Editing a minibinder against a Sunxiuqinia sigma factor

The target is a sigma-70 family RNA polymerase sigma factor from Sunxiuqinia, possibly a single domain of it.

Target sequence: MGHSDSDYLGDIFEKQFRDLYFYGMKLVPISELVKDTIQDLFTELCDQKQRPREIQNIEAYLFVSLRRELLRRVEKLRKNNSIEETPIESFVFSEEDFLVDKESGAAVSQQLIKCLDELTDRQREVILLRFKHEMEFSEIGKVLEMNVQSVRNLLFRALEKIRKKITLFRDGEVHDLEVFLFAIFRKR

Starting binder: MTEEEKEEAREEFRRQIKALFDRLFDMLGELRRRGEGPEAVARVLSEIREEFKEESRAYLDAL

Predicted structure:
Amino acid sequence: MGHSDSDYLGDIFEKQFRDLYFYGMKLVPISELVKDTIQDLFTELCDQKQRPREIQNIEAYLFVSLRRELLRRVEKLRKNNSIEETPIESFVFSEEDFLVDKESGAAVSQQLIKCLDELTDRQREVILLRFKHEMEFSEIGKVLEMNVQSVRNLLFRALEKIRKKITLFRDGEVHDLEVFLFAIFRKR
Amino acid sequence: MTEEEKEEAREEFRRQIKALFDRLFDMLGELRRRGEGPEAVARVLSEIREEFKEESRAYLDAL
């Protein structure tokens, strides 16, 4: 029993750590805080009464837990340090987040980044969860504490903004923005 | 096992996990500085995975 659980947790750690760290840094770009929070999440998985295998959709569970705990820790830091009004820009994208196509390359990713900068934090977050982390709508709903229809509406509005601003889609040269977004995000 | 012994095991596990994470981030930082690709990152994660398995097994066995 214990050996099976440790193997399972090891597999989850290897599969999920990079995604959790990337997501955490996009939500709160404070490296030590994100590192400590992820460490605590995996420590708690070993220490809790519910066996890890009994958690349905452990991957979504970890994203939910990370988001909640990071936001809680940031709020504590603000109250303790009187930095309540310090803005934290979440989900800021850069060229390194995307694959570069040598033929059309940097121009398309630069247009995408500019467009993403004009979205709300929530719109950028749903884009990331859907296309970088490849989450289903129900999973995104759990992470964002939104019902599935609200997730769909949020994503639709974000996609419409992107479609209107990026030259390839605005001019009708590319028809499937979702396929494009799944392909352009760097996965590893 | 007494409650005190359980607490000591938990604290030891936390220390070992912290050391493991410190090594992970040090190794990833070095790979980034060298411009190493995703295959090197995967090897580091696999190595740390095995250490995590060993520490979690030791902790669970102590319970």

All structures and binding outcomes here are computed predictions, not measurements.

Q: What does L24I/F52Y do to the starting binder?

A: Predicted binding is greatly reduced. Leu24, in binder helix 1, originally rests against target Phe17, while Phe52, in helix 2, lies on target Leu9, Gly10 and Phe42. A differently branched chain or an added hydroxyl may fit these nonpolar surfaces poorly, but the variant cannot be placed reliably, so neither edit can be singled out.

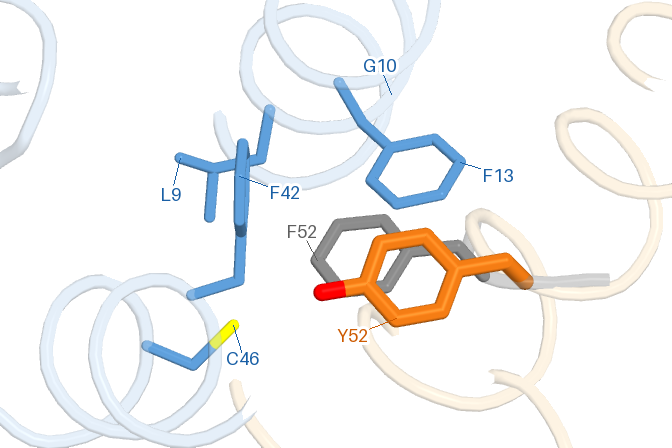
F52Y, overlaid on the earlier pose near target Leu9, Gly10 and Phe42, with the old side chain gray, the new orange and target residues blue. Each close-up shows one of several predicted models, with close polar atoms joined by dashes; the discussion ignores those that don't recur across predictions.

Q: How does F21Y/R57I compare with the start?

A: It is predicted to bind much worse. Binder Phe21, in helix 1, normally nestles among target Phe13, Lys35, Ile38 and Gln39. Binder Arg57, in helix 2, hydrogen-bonds to target His3 and forms a salt bridge with Asp7. Isoleucine can do neither, and tyrosine's hydroxyl may be costly to bury, though the new pose is too uncertain to tell.

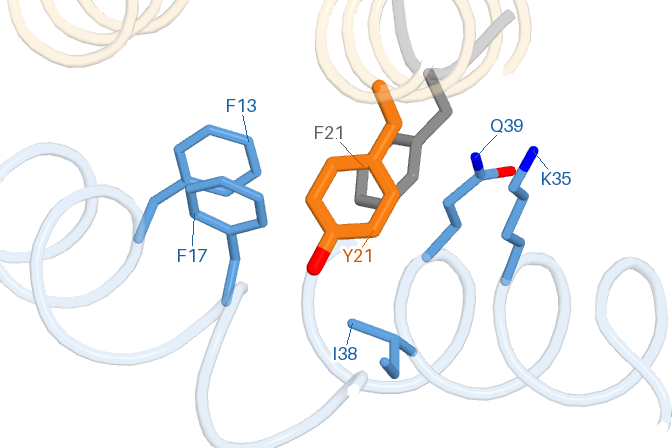
F21Y beside target Phe13, Lys35, Ile38 and Gln39.

Q: What follows from R10H/S46K?

A: The predicted effect is negative, with no dependable binding geometry. In the starting binder, Arg10 of helix 1 pairs with target Asp47, and Ser46 of helix 2 only grazes target Glu14. Shorter and mostly uncharged, histidine probably cannot keep that salt bridge.

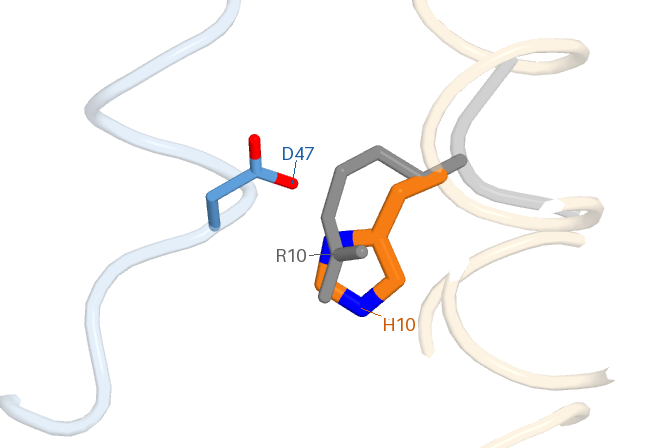
R10H beside target Asp47.

Q: What happens with R10Q/F25L/R32Y, all in helix 1?

A: The modelled interface deteriorates sharply, leaving the binder's placement unclear. Glutamine removes the charge facing target Asp47, and leucine removes a ring that lay against target Phe17, Tyr21 and Lys35. Either loss could matter. Binder Arg32 has no lasting target contact to lose.

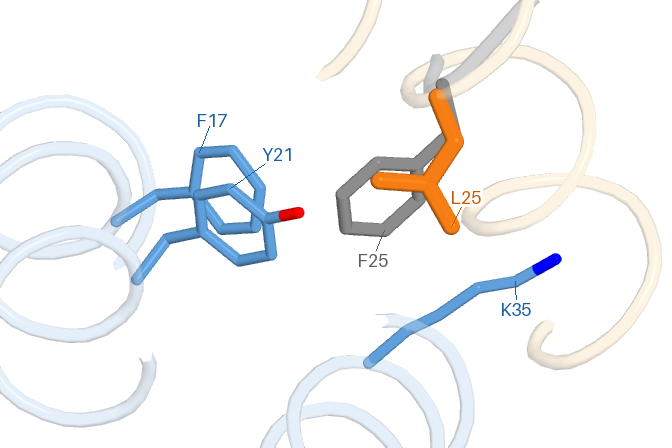
F25L, overlaid on the earlier pose near target Phe17, Tyr21 and Lys35.

Q: How does the binder respond to F21S/F25Y/S56T?

A: Predicted binding is reduced. Serine is too small to cover the surface around target Phe13 and Ile38 as binder Phe21 does, a plausible cost. Tyrosine keeps a ring at binder position 25, and the original Ser56, in helix 2, only skims target Ser6 and Cys46. The new contacts cannot be established.

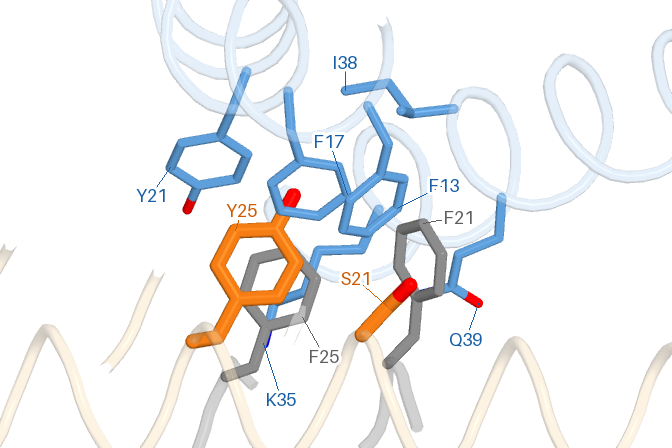
F21S/F25Y among target Phe13, Phe17, Tyr21, Lys35, Ile38 and Gln39.

Q: What is the effect of I17M/L24G/S46A?

A: This step is predicted to destabilize the complex severely, and yields no trustworthy pose. Binder Ile17, in helix 1, has only faint contact with target Gln39 and Thr43, as Ser46 does with target Glu14. Glycine at 24 is the likelier culprit, since it removes the side chain meeting target Phe17 and tends to loosen helices.

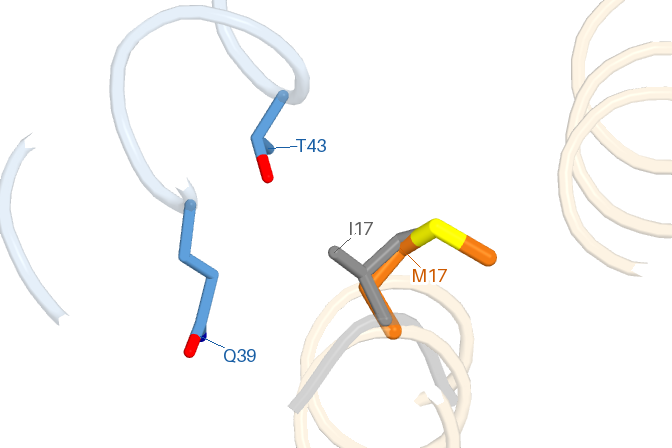
I17M, overlaid on the earlier pose near target Gln39 and Thr43.

Q: Where does L28H/L60I lead?

A: The variant is predicted to bind worse, so the start remains the best design so far. Both binder leucines are peripheral: Leu28 in helix 1 brushes target Phe17, and Leu60 in helix 2 brushes target Asp5, Ser6 and Cys46. These light contacts do not explain the drop, and the variant's pose is unresolved.

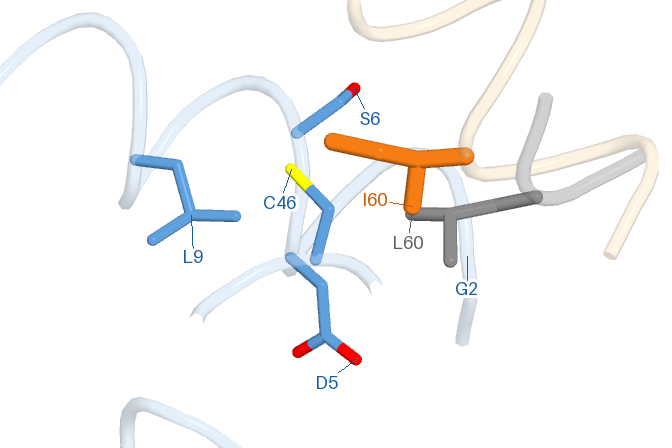
L60I, overlaid on the earlier pose near target Asp5, Ser6 and Cys46.

Q: What does F25W/R49K/K53V do?

A: Predicted binding is greatly improved. Binder Trp25 offers a broader ring to the same target residues, Phe17, Tyr21 and Lys35. In helix 2, Lys49 keeps arginine's salt bridges to target Asp11 and Glu14 and adds contact with target Phe13. Val53 gives up a salt bridge to target Asp7 but rests on it and Ser6.

Nearby, binder Phe21 trades target Ile38 for Phe42, Leu24 reaches target Phe13, and Leu28 settles onto target Phe17. Fuller coverage of these aromatic rings may explain the gain, though no single edit can take the credit. All three are carried forward in the best design so far.

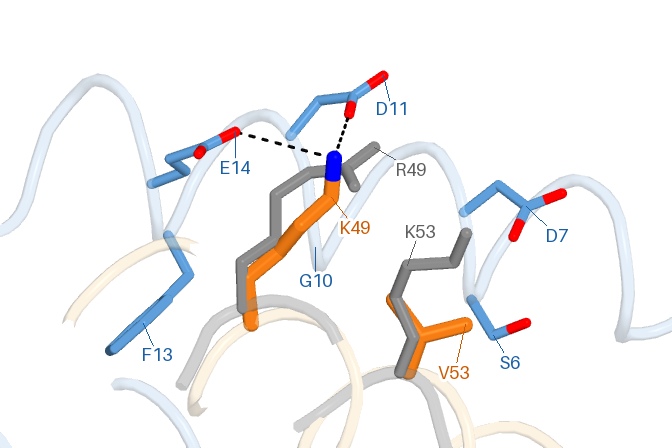
R49K/K53V beside target Ser6, Asp7, Gly10, Asp11, Phe13 and Glu14.

Q: How does V53R/R57L fare on this background?

A: The predicted effect is strongly negative. Binder Arg53 gains a salt bridge to target Asp7, but Leu57 loses both its own bridge to that residue and the hydrogen bond to His3, merely leaning on target Gly2 and His3. Binder Lys49 also leaves target Phe13, and Phe52 leaves target Gly10. Moving the charge one helical turn apparently does not replace what Arg57 supplies.

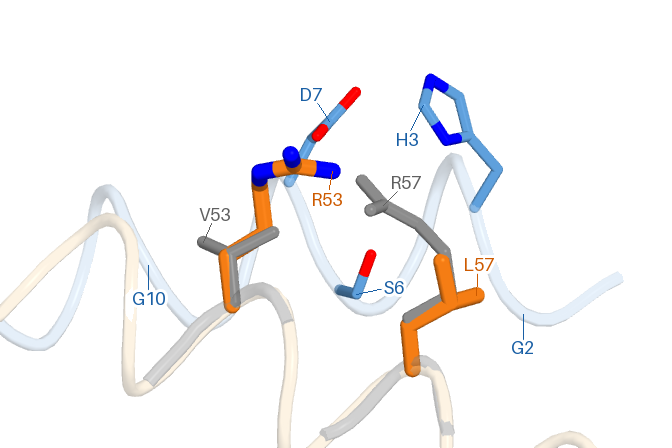
V53R/R57L beside target Gly2, His3, Ser6 and Asp7.

Q: What comes of S46V/K49L/L60Y, all in helix 2?

A: The variant is predicted to bind far worse, with no clear docking position. Binder Ser46 and Leu60 are marginal contacts, whereas Lys49 pairs with target Asp11 and Glu14. Putting leucine there would leave those acids without their partner, the most evident possible cause.

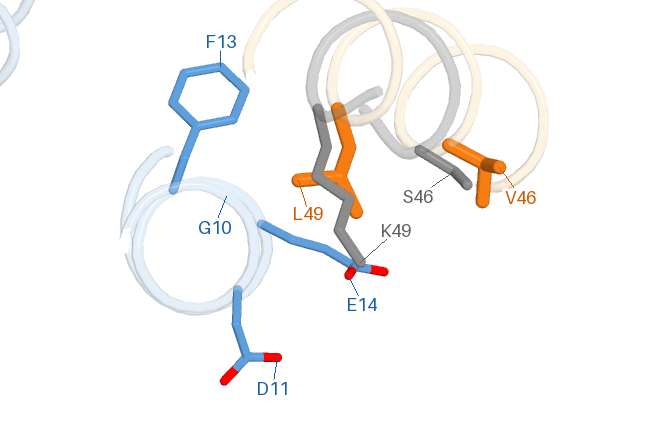
K49L/S46V near target Gly10, Asp11, Phe13 and Glu14.

Q: What does L24A/W25F change?

A: The modelled interface deteriorates greatly. Binder Ala24 keeps target Phe17 but loses Phe13, and Phe25 keeps target Phe17 and Tyr21 but loses Lys35. Binder Leu45 and Lys49 also part from target Phe13, and Lys49 loses its bridge to target Glu14. New salt bridges, from binder Arg14 and Lys18 to target Asp40 and Asp36 respectively, do not compensate, suggesting that bulk over the aromatic patch matters more.

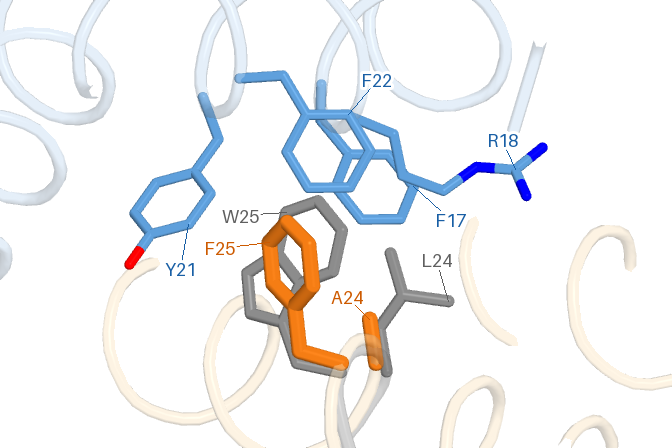
W25F/L24A near target Phe17, Arg18 and Tyr21, with the old binder overlaid on the new pose.

Q: What is the result of K18L/L45V?

A: Predicted binding is much reduced. In the best design so far, Lys18 of helix 1 lies along target Gln39, and Leu45 of helix 2 covers target Phe13, Phe17 and Arg18. Valine may be too short for that job, and leucine less suited to a polar neighbor, but no reliable pose confirms either idea.

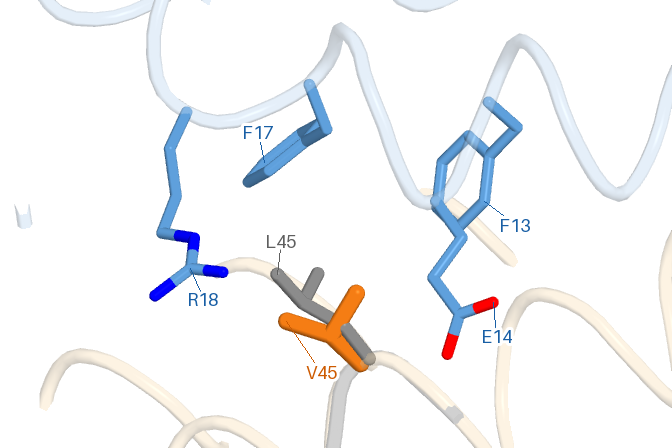
L45V, overlaid on the earlier pose near target Phe13, Glu14, Phe17 and Arg18.

Q: How does L28I/A42F affect the complex?

A: It is predicted to destabilize it considerably. Binder Ile28 retains only a glancing contact with target Phe17. In helix 2, Phe42 reaches target Glu14, which alanine did not, and Ser46 gains a hydrogen bond to that acid. A greasy ring beside a carboxylate may be a poor exchange for nonpolar packing, though the contacts hardly explain so large a loss.

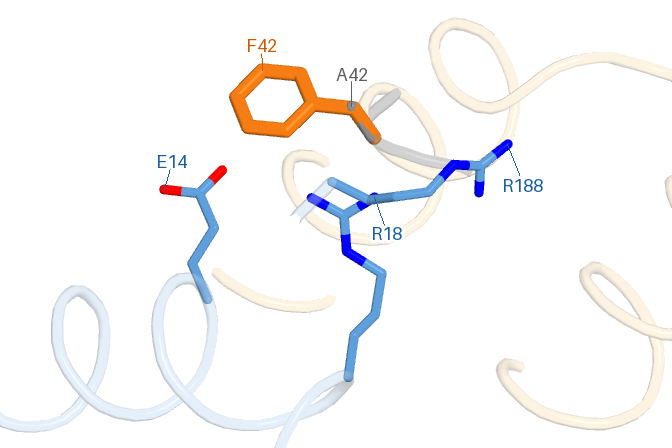
A42F near target Glu14 and Arg18.

Q: What happens with I17M/S56R?

A: The modelled interface improves. Binder Met17 sits against target Thr43, which isoleucine only brushed. Binder Arg56 reaches much farther than serine, lying along target Ser6, Leu9 and Cys46 and hydrogen-bonding to Ser6 and the backbone of Cys46. Binder Arg10 adds a salt bridge to target Glu44, while Val53 loses touch with target Asp7.

The longer side chains probably fill unused space, although their separate shares are unknown. This result also suggests that methionine was not the main problem in I17M/L24G/S46A. Both edits join the best design so far.

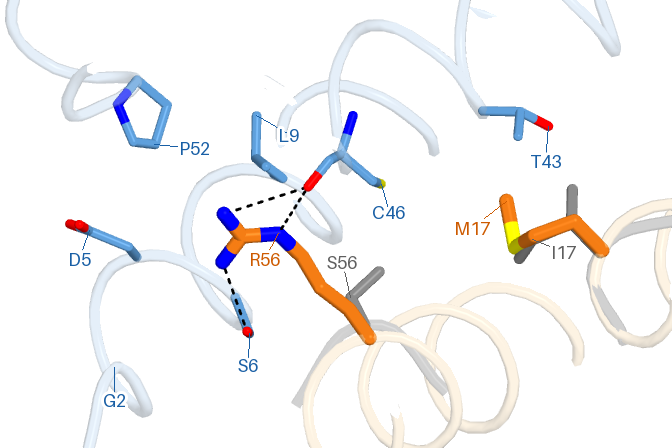
S56R/I17M beside target Ser6, Leu9, Thr43 and Cys46.

Q: What does A9V/Q16E/L45M do?

A: Predicted binding is essentially unchanged, and the edits are not kept. Binder positions 9 and 16, in helix 1, stay clear of the target. Met45 still covers target Phe13 and Phe17, exchanging Arg18 for Glu14. Binder Phe21 gains target Phe17, while Arg10 loses its bridges to target Glu44 and Asp47. These shifts may cancel, or those bridges may contribute little.

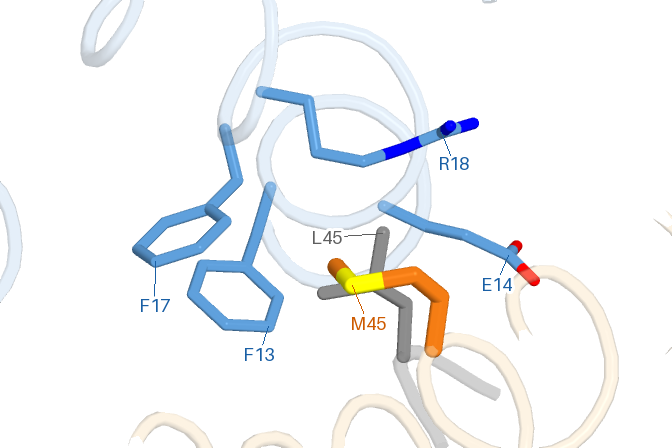
L45M beside target Phe13, Glu14, Phe17 and Arg18.

Q: How does F13L/F21M/D22E, in helix 1, turn out?

A: The predicted effect is large and negative. Binder Leu13 keeps target Cys46 but loses Thr43, and Glu22 lacks even aspartate's faint contact with target Gln39. Met21 retains target Phe13, Gln39 and Phe42 and adds Phe17, yet binder Leu45 and Lys49 both lose target Phe13. Rigid rings may support the surrounding packing better than these replacements.

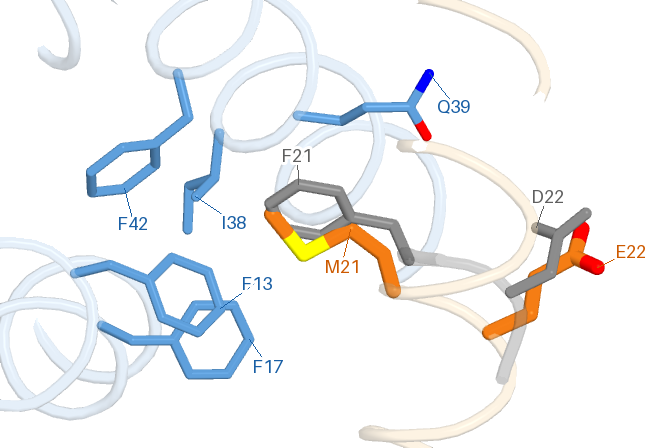
F21M/D22E near target Phe13, Phe17, Gln39 and Phe42.

The best design overall carries I17M/F25W/R49K/K53V/S56R. It has a confidently modelled interface and is predicted to bind far better than the start.

Its sequence: MTEEEKEEAREEFRRQMKALFDRLWDMLGELRRRGEGPEAVARVLSEIKEEFVEERRAYLDAL

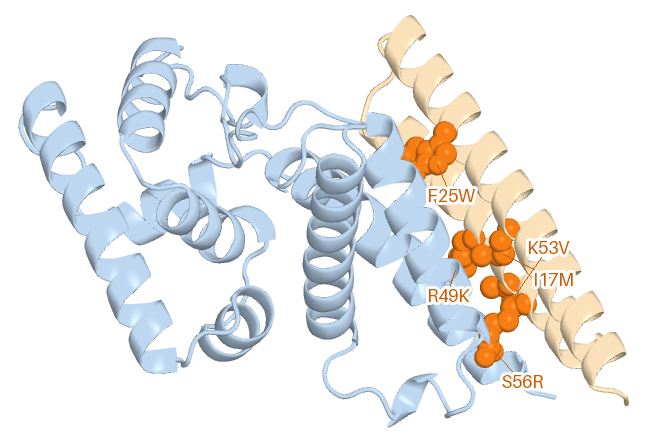
The whole final complex, with the target pale blue, the binder pale orange and side chains that differ from the start as orange spheres.

The predictions favor a binder that covers target Phe13, Phe17, Tyr21 and Phe42 with substantial nonpolar side chains. Binder Phe21, Trp25 and Phe52 supply rings, supported by leucines at 24 and 28, Ile48, and leucine or methionine at 45. Binder Phe13 and Met17 extend the packing to target Thr43, with Phe13 also reaching target Cys46.

Around this core, the predictions favor long, positively charged binder residues: Lys49 for target Asp11 and Glu14, Arg57 for target His3 and Asp7, and Arg56 for target Ser6 and the Cys46 backbone. Valine suffices at binder position 53, and the value of Arg10's salt bridges is less certain.

Since the edits came in groups, the cautions are inferences. The predictions argue against shrinking the core side chains, adding hydroxyls at binder positions 21 or 52, making positions 49 or 57 nonpolar, and counting on extra salt bridges to make up for lost packing.